# Editing a minibinder against a putative transcriptional regulator

The target is a putative transcriptional regulator from Alphaproteobacteria.

Target sequence: MSGMPLIAGCLIGGICGLRSSMGDIQNRLGRNVARLRKAAGMSQETFADHVPIARSYISDIERGARNPTIEVVERLAKALGVNAGTLLD

Starting binder sequence: SEAELERLAEQMRAVLKKAKKAEAGPLALQFAGFVATMANPSVSDEEKDRQMRDFEKRILDRLKDQPEIAEEFKRVLARFRRAREAEVRARRAQ

All structures and binding effects here are computed, not measured, and could be mistaken.

## 1. A36Y

After the binder edit A36Y, does it bind the target more or less avidly?

Prediction: More avidly, it seems. A36, in the binder's second helix, only grazes target R35 and L36. Tyrosine packs against target L36 and T86 and hydrogen-bonds to target N32 and the T86 backbone, probably filling space that alanine leaves empty. This mutant becomes the parent, the best design so far, on which further edits are made.

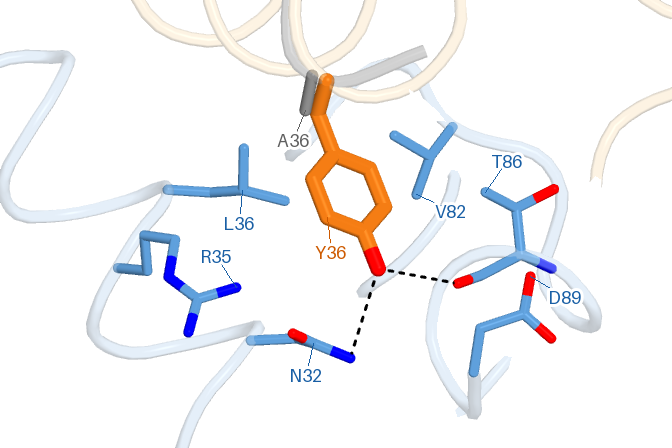
A36Y with target N32, R35, L36, V82, T86 and D89; in close-ups the old side chain is gray, the new one orange and target residues blue. In every panel, a dashed line is a polar contact in that particular model; the description keeps to bonds found in a majority of the models.

## 2. R58K

Would the R58K mutant bind less well than the parent?

Prediction: Yes, less well. Binder R58, in the third helix, brushes target G81, while lysine keeps the charge but makes no lasting contact. Arginine's longer reach may matter, though so faint a contact explains little. The parent keeps R58.

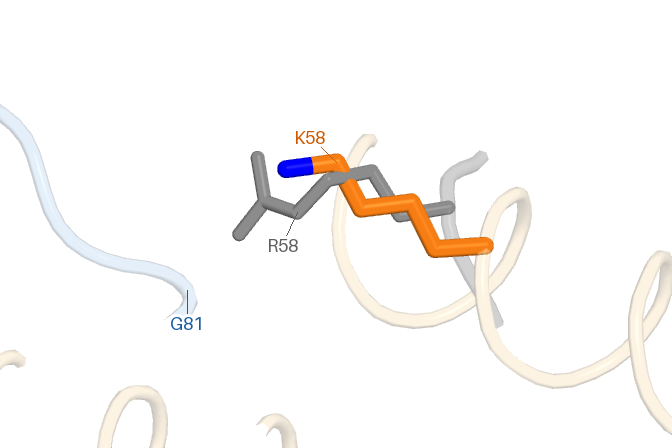
R58K with target G81.

## 3. A28E

Does the A28E mutant outperform the parent at binding?

Prediction: No, it underperforms. Both side chains pack against target A40 from the binder's second helix, so the contacts alone do not explain the loss. A charged carboxylate may be a poor neighbor for that nonpolar methyl group. A28 stays.

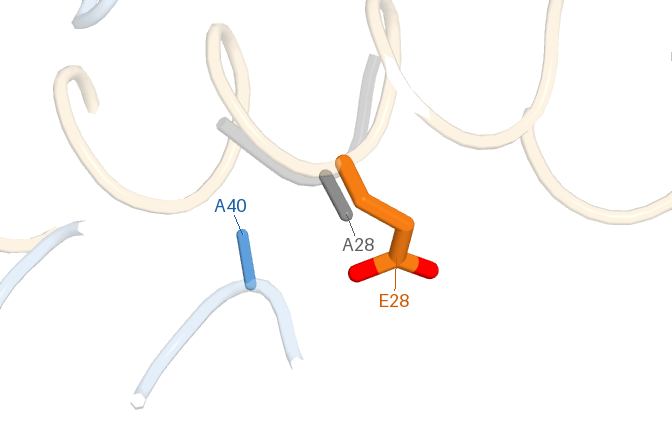
A28E with target A40.

## 4. L29I/E47Y/Q51I/R62Q

After L29I/E47Y/Q51I/R62Q, does binding to the target go down?

Prediction: Yes, steeply, and no reliable bound arrangement emerges. In the parent, binder L29 in the second helix lies against target A40, M42, F47 and H50. On the binder's third helix, E47 and Q51 skim target N83, and R62 skims target H50. Disturbing the well-packed leucine is a plausible cause, but the four edits cannot be separated. All are dropped.

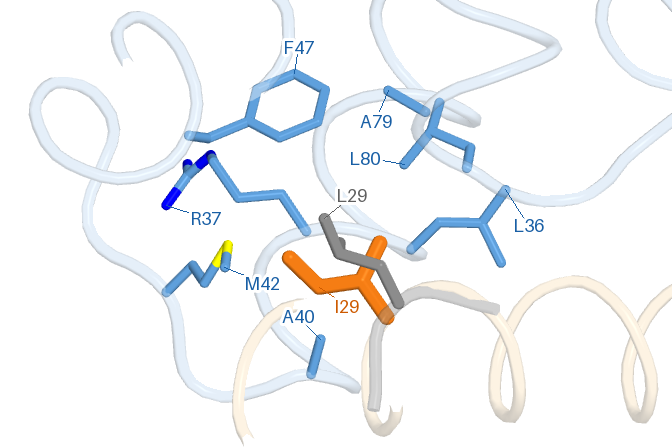
L29I laid onto the parent's pose, with target L36, R37, A40, M42, F47, A79 and L80.

## 5. L29S

With L29S, does the binder hold the target more or less avidly?

Prediction: Much less avidly, it seems, with no dependable placement on the target. Serine is small and polar, and presumably cannot replace leucine against the largely hydrophobic patch of target A40, M42, F47 and H50. The parent is unchanged.

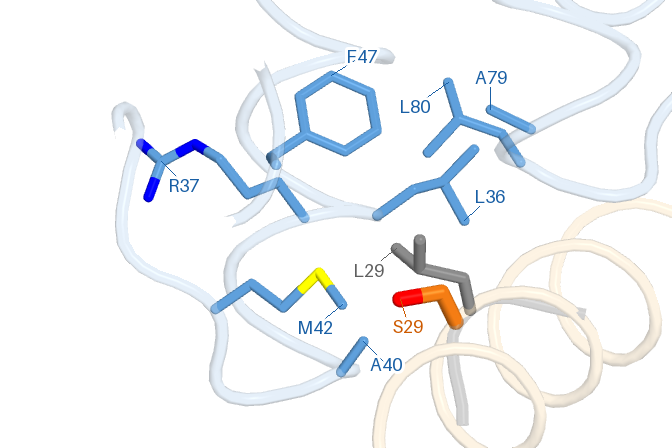
L29S laid onto the parent's pose, with target L36, R37, A40, M42, F47, A79 and L80.

## 6. L29M

Would the L29M mutant bind less well than the parent?

Prediction: No, it would bind far better. Methionine keeps leucine's contacts with target M42, F47 and H50, gives up A40 and reaches L80. Binder A32 also settles against target A39 and A40. A flexible, unbranched hydrophobic chain seems to fit this patch better and may let the helix sit more snugly. This mutant is the new parent.

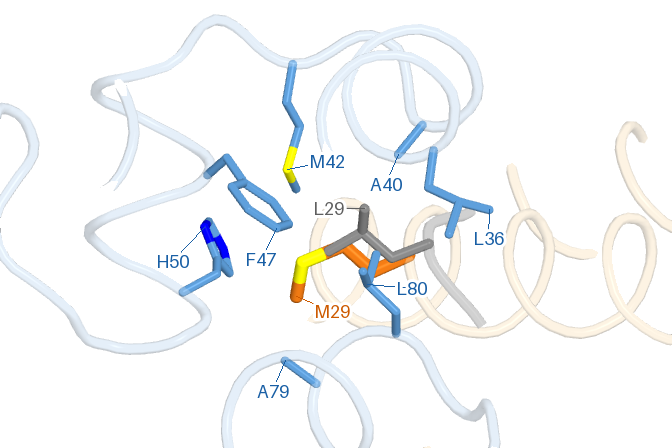
L29M with target L36, A40, M42, F47, H50, A79 and L80.

## 7. Q30S

Does the Q30S mutant outperform the parent at binding?

Prediction: No, it falls far short. From the binder's second helix, Q30 hydrogen-bonds to the backbone of target K78 and A79, whereas serine merely grazes target L80. Serine can form hydrogen bonds too, but is probably too short to make these. Q30 is retained.

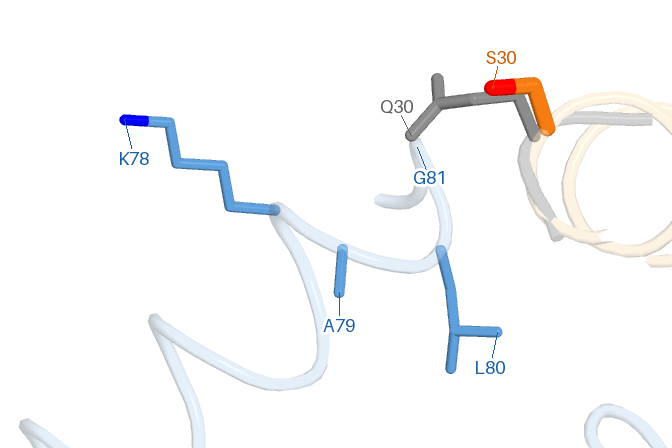
Q30S with target K78, A79, L80 and G81.

## 8. M29A/Q30T/A32S/Y36F

Does binding drop after M29A/Q30T/A32S/Y36F?

Prediction: Yes, sharply, leaving no credible model of the complex. These edits all fall on the binder's second helix. They remove most of the M29 side chain, shorten the hydrogen-bonding Q30, put a hydroxyl beside target A39 and A40, and strip the hydroxyl from Y36. The earlier results at 29 and 30 make those edits suspects, but none is isolated. The parent stands.

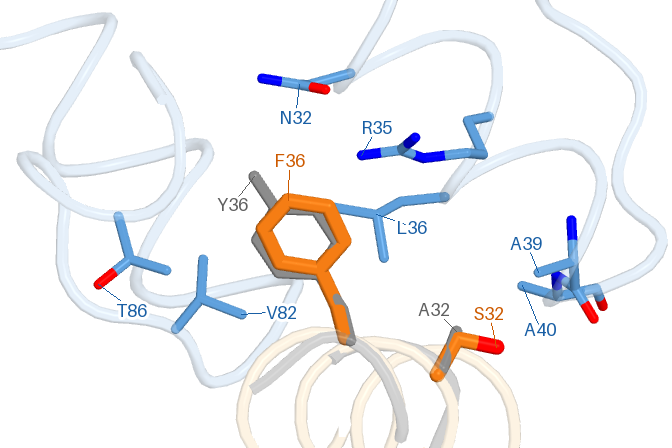
Y36F and A32S laid onto the parent's pose, with target N32, R35, L36, A39, A40, V82 and T86.

## 9. N40D

After N40D, is the target bound more or less avidly?

Prediction: Far less avidly, it appears, and the binder's position becomes uncertain. Binder N40, in the loop after the second helix, hydrogen-bonds to target D89. Aspartate has nearly the same shape but replaces a hydrogen-bond donor with a negative charge, which likely repels D89. N40 stays.

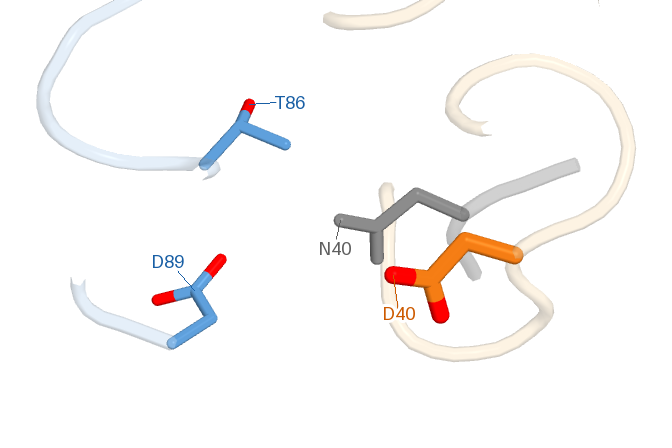
N40D with target T86 and D89.

## 10. T37F

Would the T37F mutant bind less well than the parent?

Prediction: Yes, it would bind more weakly. T37, in the binder's second helix, lightly touches target V82, and phenylalanine only brushes target G81. Binder R58 gains packing against G81, but binder Q51 loses its hydrogen bond to target N83. The ring seems to disturb its neighbors without finding a pocket. The edit is discarded.

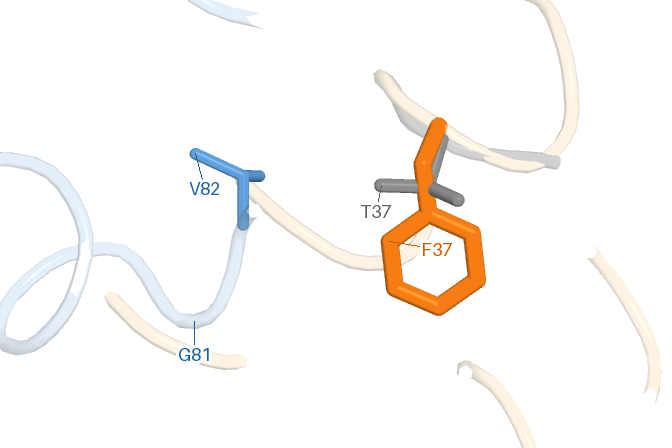
T37F with target G81 and V82.

## 11. Y36L

Does the Y36L mutant outperform the parent at binding?

Prediction: No, it does much worse, and no convincing docked position is found. Binder Y36 packs against target N32, L36 and T86 and hydrogen-bonds to N32 and the T86 backbone. Leucine is hydrophobic but lacks both the flat ring and the hydroxyl, and either loss could matter. The parent keeps Y36.

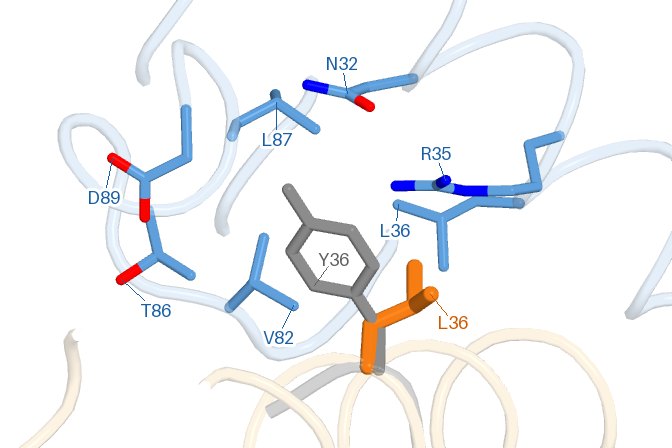
Y36L laid onto the parent's pose, with target N32, R35, L36, V82, T86, L87 and D89.

## 12. A22S/F31H/Y36F/E85R

After A22S/F31H/Y36F/E85R, does binding go down?

Prediction: No, it goes up instead. Binder F36 keeps the packing against target N32, L36 and T86 without tyrosine's hydrogen bonds, suggesting that the ring matters more than the hydroxyl. Binder positions 22 and 31 in the second helix and 85 in the fourth make no persistent target contact before or after. The contacts do not explain the gain, and no single edit can be credited. All four pass into the new parent.

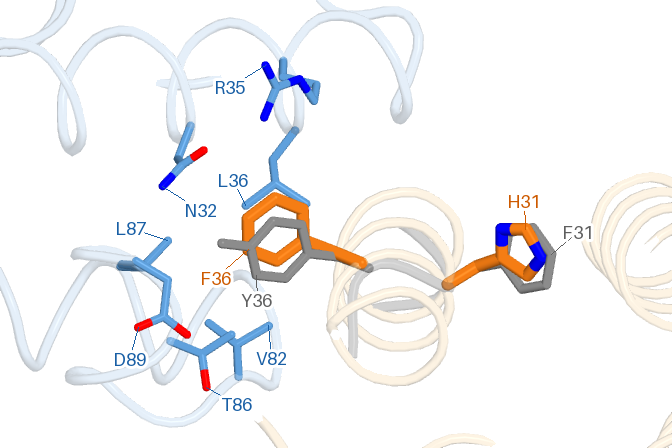
Y36F and F31H with target N32, R35, L36, V82, T86, L87 and D89.

## 13. E47A

With E47A, does the binder hold the target more or less avidly?

Prediction: Apparently neither; binding looks about the same. Binder E47 hydrogen-bonds to target N83, and alanine loses that contact. Binder Q51 also leaves N83 and bonds to the backbone of target G81 instead. This polar edge seems able to rearrange at little cost. With no clear gain, the parent keeps E47.

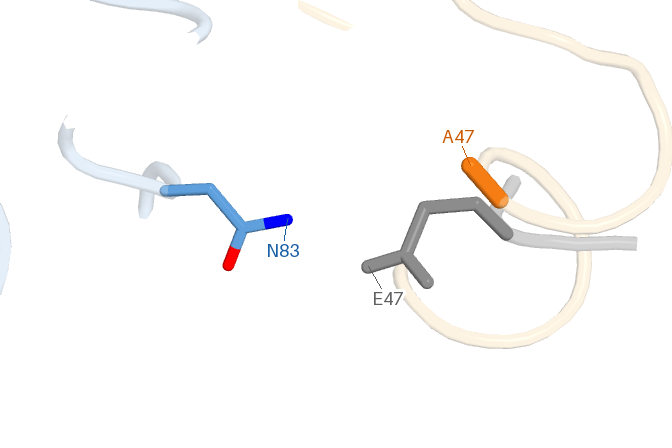
E47A with target N83.

## 14. R13W

Would the R13W mutant bind less well than the parent?

Prediction: Yes, far less well. R13, in the binder's first helix, hydrogen-bonds to the backbone of target A39. Tryptophan makes no stable target contact, and the binder shifts position. Arginine's long, flexible hydrogen-bond donor may help anchor the binder in a way the rigid ring cannot. R13 is kept.

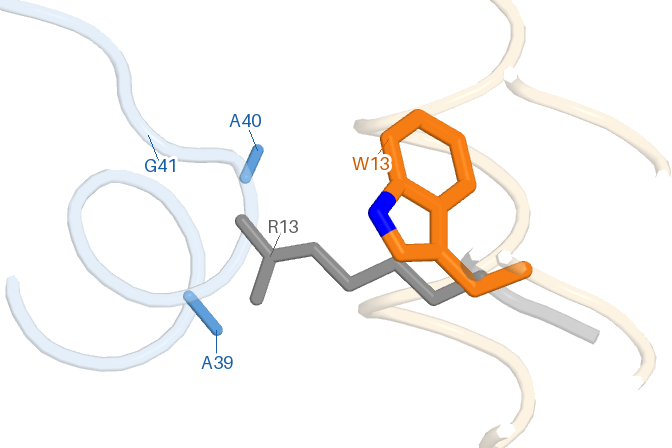
R13W with target A39, A40 and G41.

## 15. M29F/T37S/E47D/Q51E

Does the M29F/T37S/E47D/Q51E mutant outperform the parent at binding?

Prediction: No, it underperforms badly, with no trustworthy binding arrangement. In the parent, binder M29 nestles among target M42, F47, H50, A79 and L80, where a rigid ring may not fit. Binder T37 only grazes target V82 and T86, while E47D and Q51E alter both of the binder's hydrogen-bond partners for target N83. The blame cannot be assigned to one edit, and none is kept.

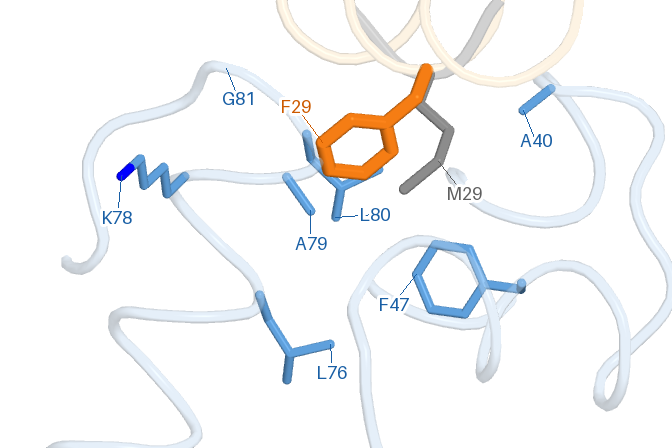
M29F laid onto the parent's pose, with target A40, F47, L76, K78, A79, L80 and G81.

## 16. M29Q

Does binding fall after M29Q?

Prediction: Yes, a long way, and the complex can no longer be modelled with confidence. Glutamine is about as long as methionine and also unbranched near the backbone, but it would bring a polar amide among target M42, F47, H50, A79 and L80. Length alone seems insufficient at this mostly nonpolar site. M29 stays.

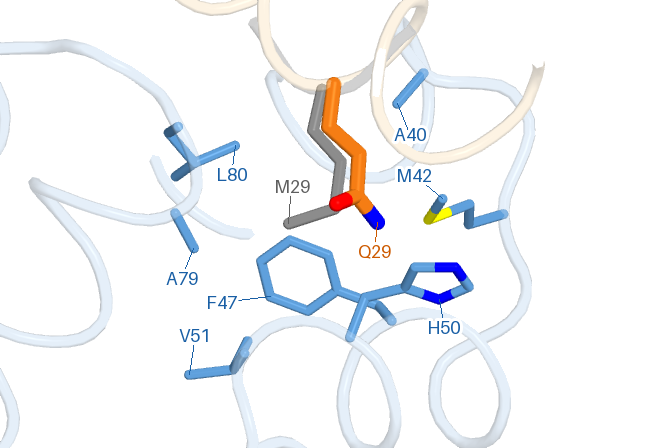
M29Q laid onto the parent's pose, with target A40, M42, F47, H50, V51, A79 and L80.

## The best design

Mutant 12 is the best overall, differing from the start by A22S/L29M/F31H/A36F/E85R. It is predicted to bind far better than the starting design, and its interface is modelled with confidence.

Final binder sequence: SEAELERLAEQMRAVLKKAKKSEAGPLAMQHAGFVFTMANPSVSDEEKDRQMRDFEKRILDRLKDQPEIAEEFKRVLARFRRARRAEVRARRAQ

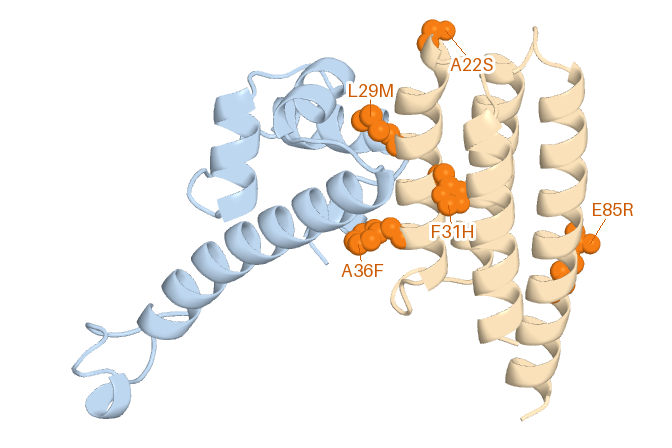
The whole final complex, with the target pale blue, the binder pale orange and side chains that differ from the start as orange spheres.

## What this target wants from a binder

The predictions favor an interface built on the binder's second helix. Position 29 wants a flexible hydrophobic side chain against target M42, F47, H50, A79 and L80, with methionine the best tried. Position 36 favors an aromatic ring, tyrosine or phenylalanine, against target N32, L36 and T86. Binder A28 and A32 offer small nonpolar surfaces to target A40 and, for A32, A39. Binder P26 rests on target H50, though it is untested.

Around this core, the models favor hydrogen-bond donors with the right reach: binder R13 to the target A39 backbone, Q30 to the K78 and A79 backbone, and N40 to D89. Binder E47 and Q51 bond to target N83, but E47 appears dispensable.

In the binder, the predictions argue against polar residues at 29, a short side chain at 30, leucine at 36, acids at 28 or 40, bulky rings at 13 or 37, and lysine in place of R58.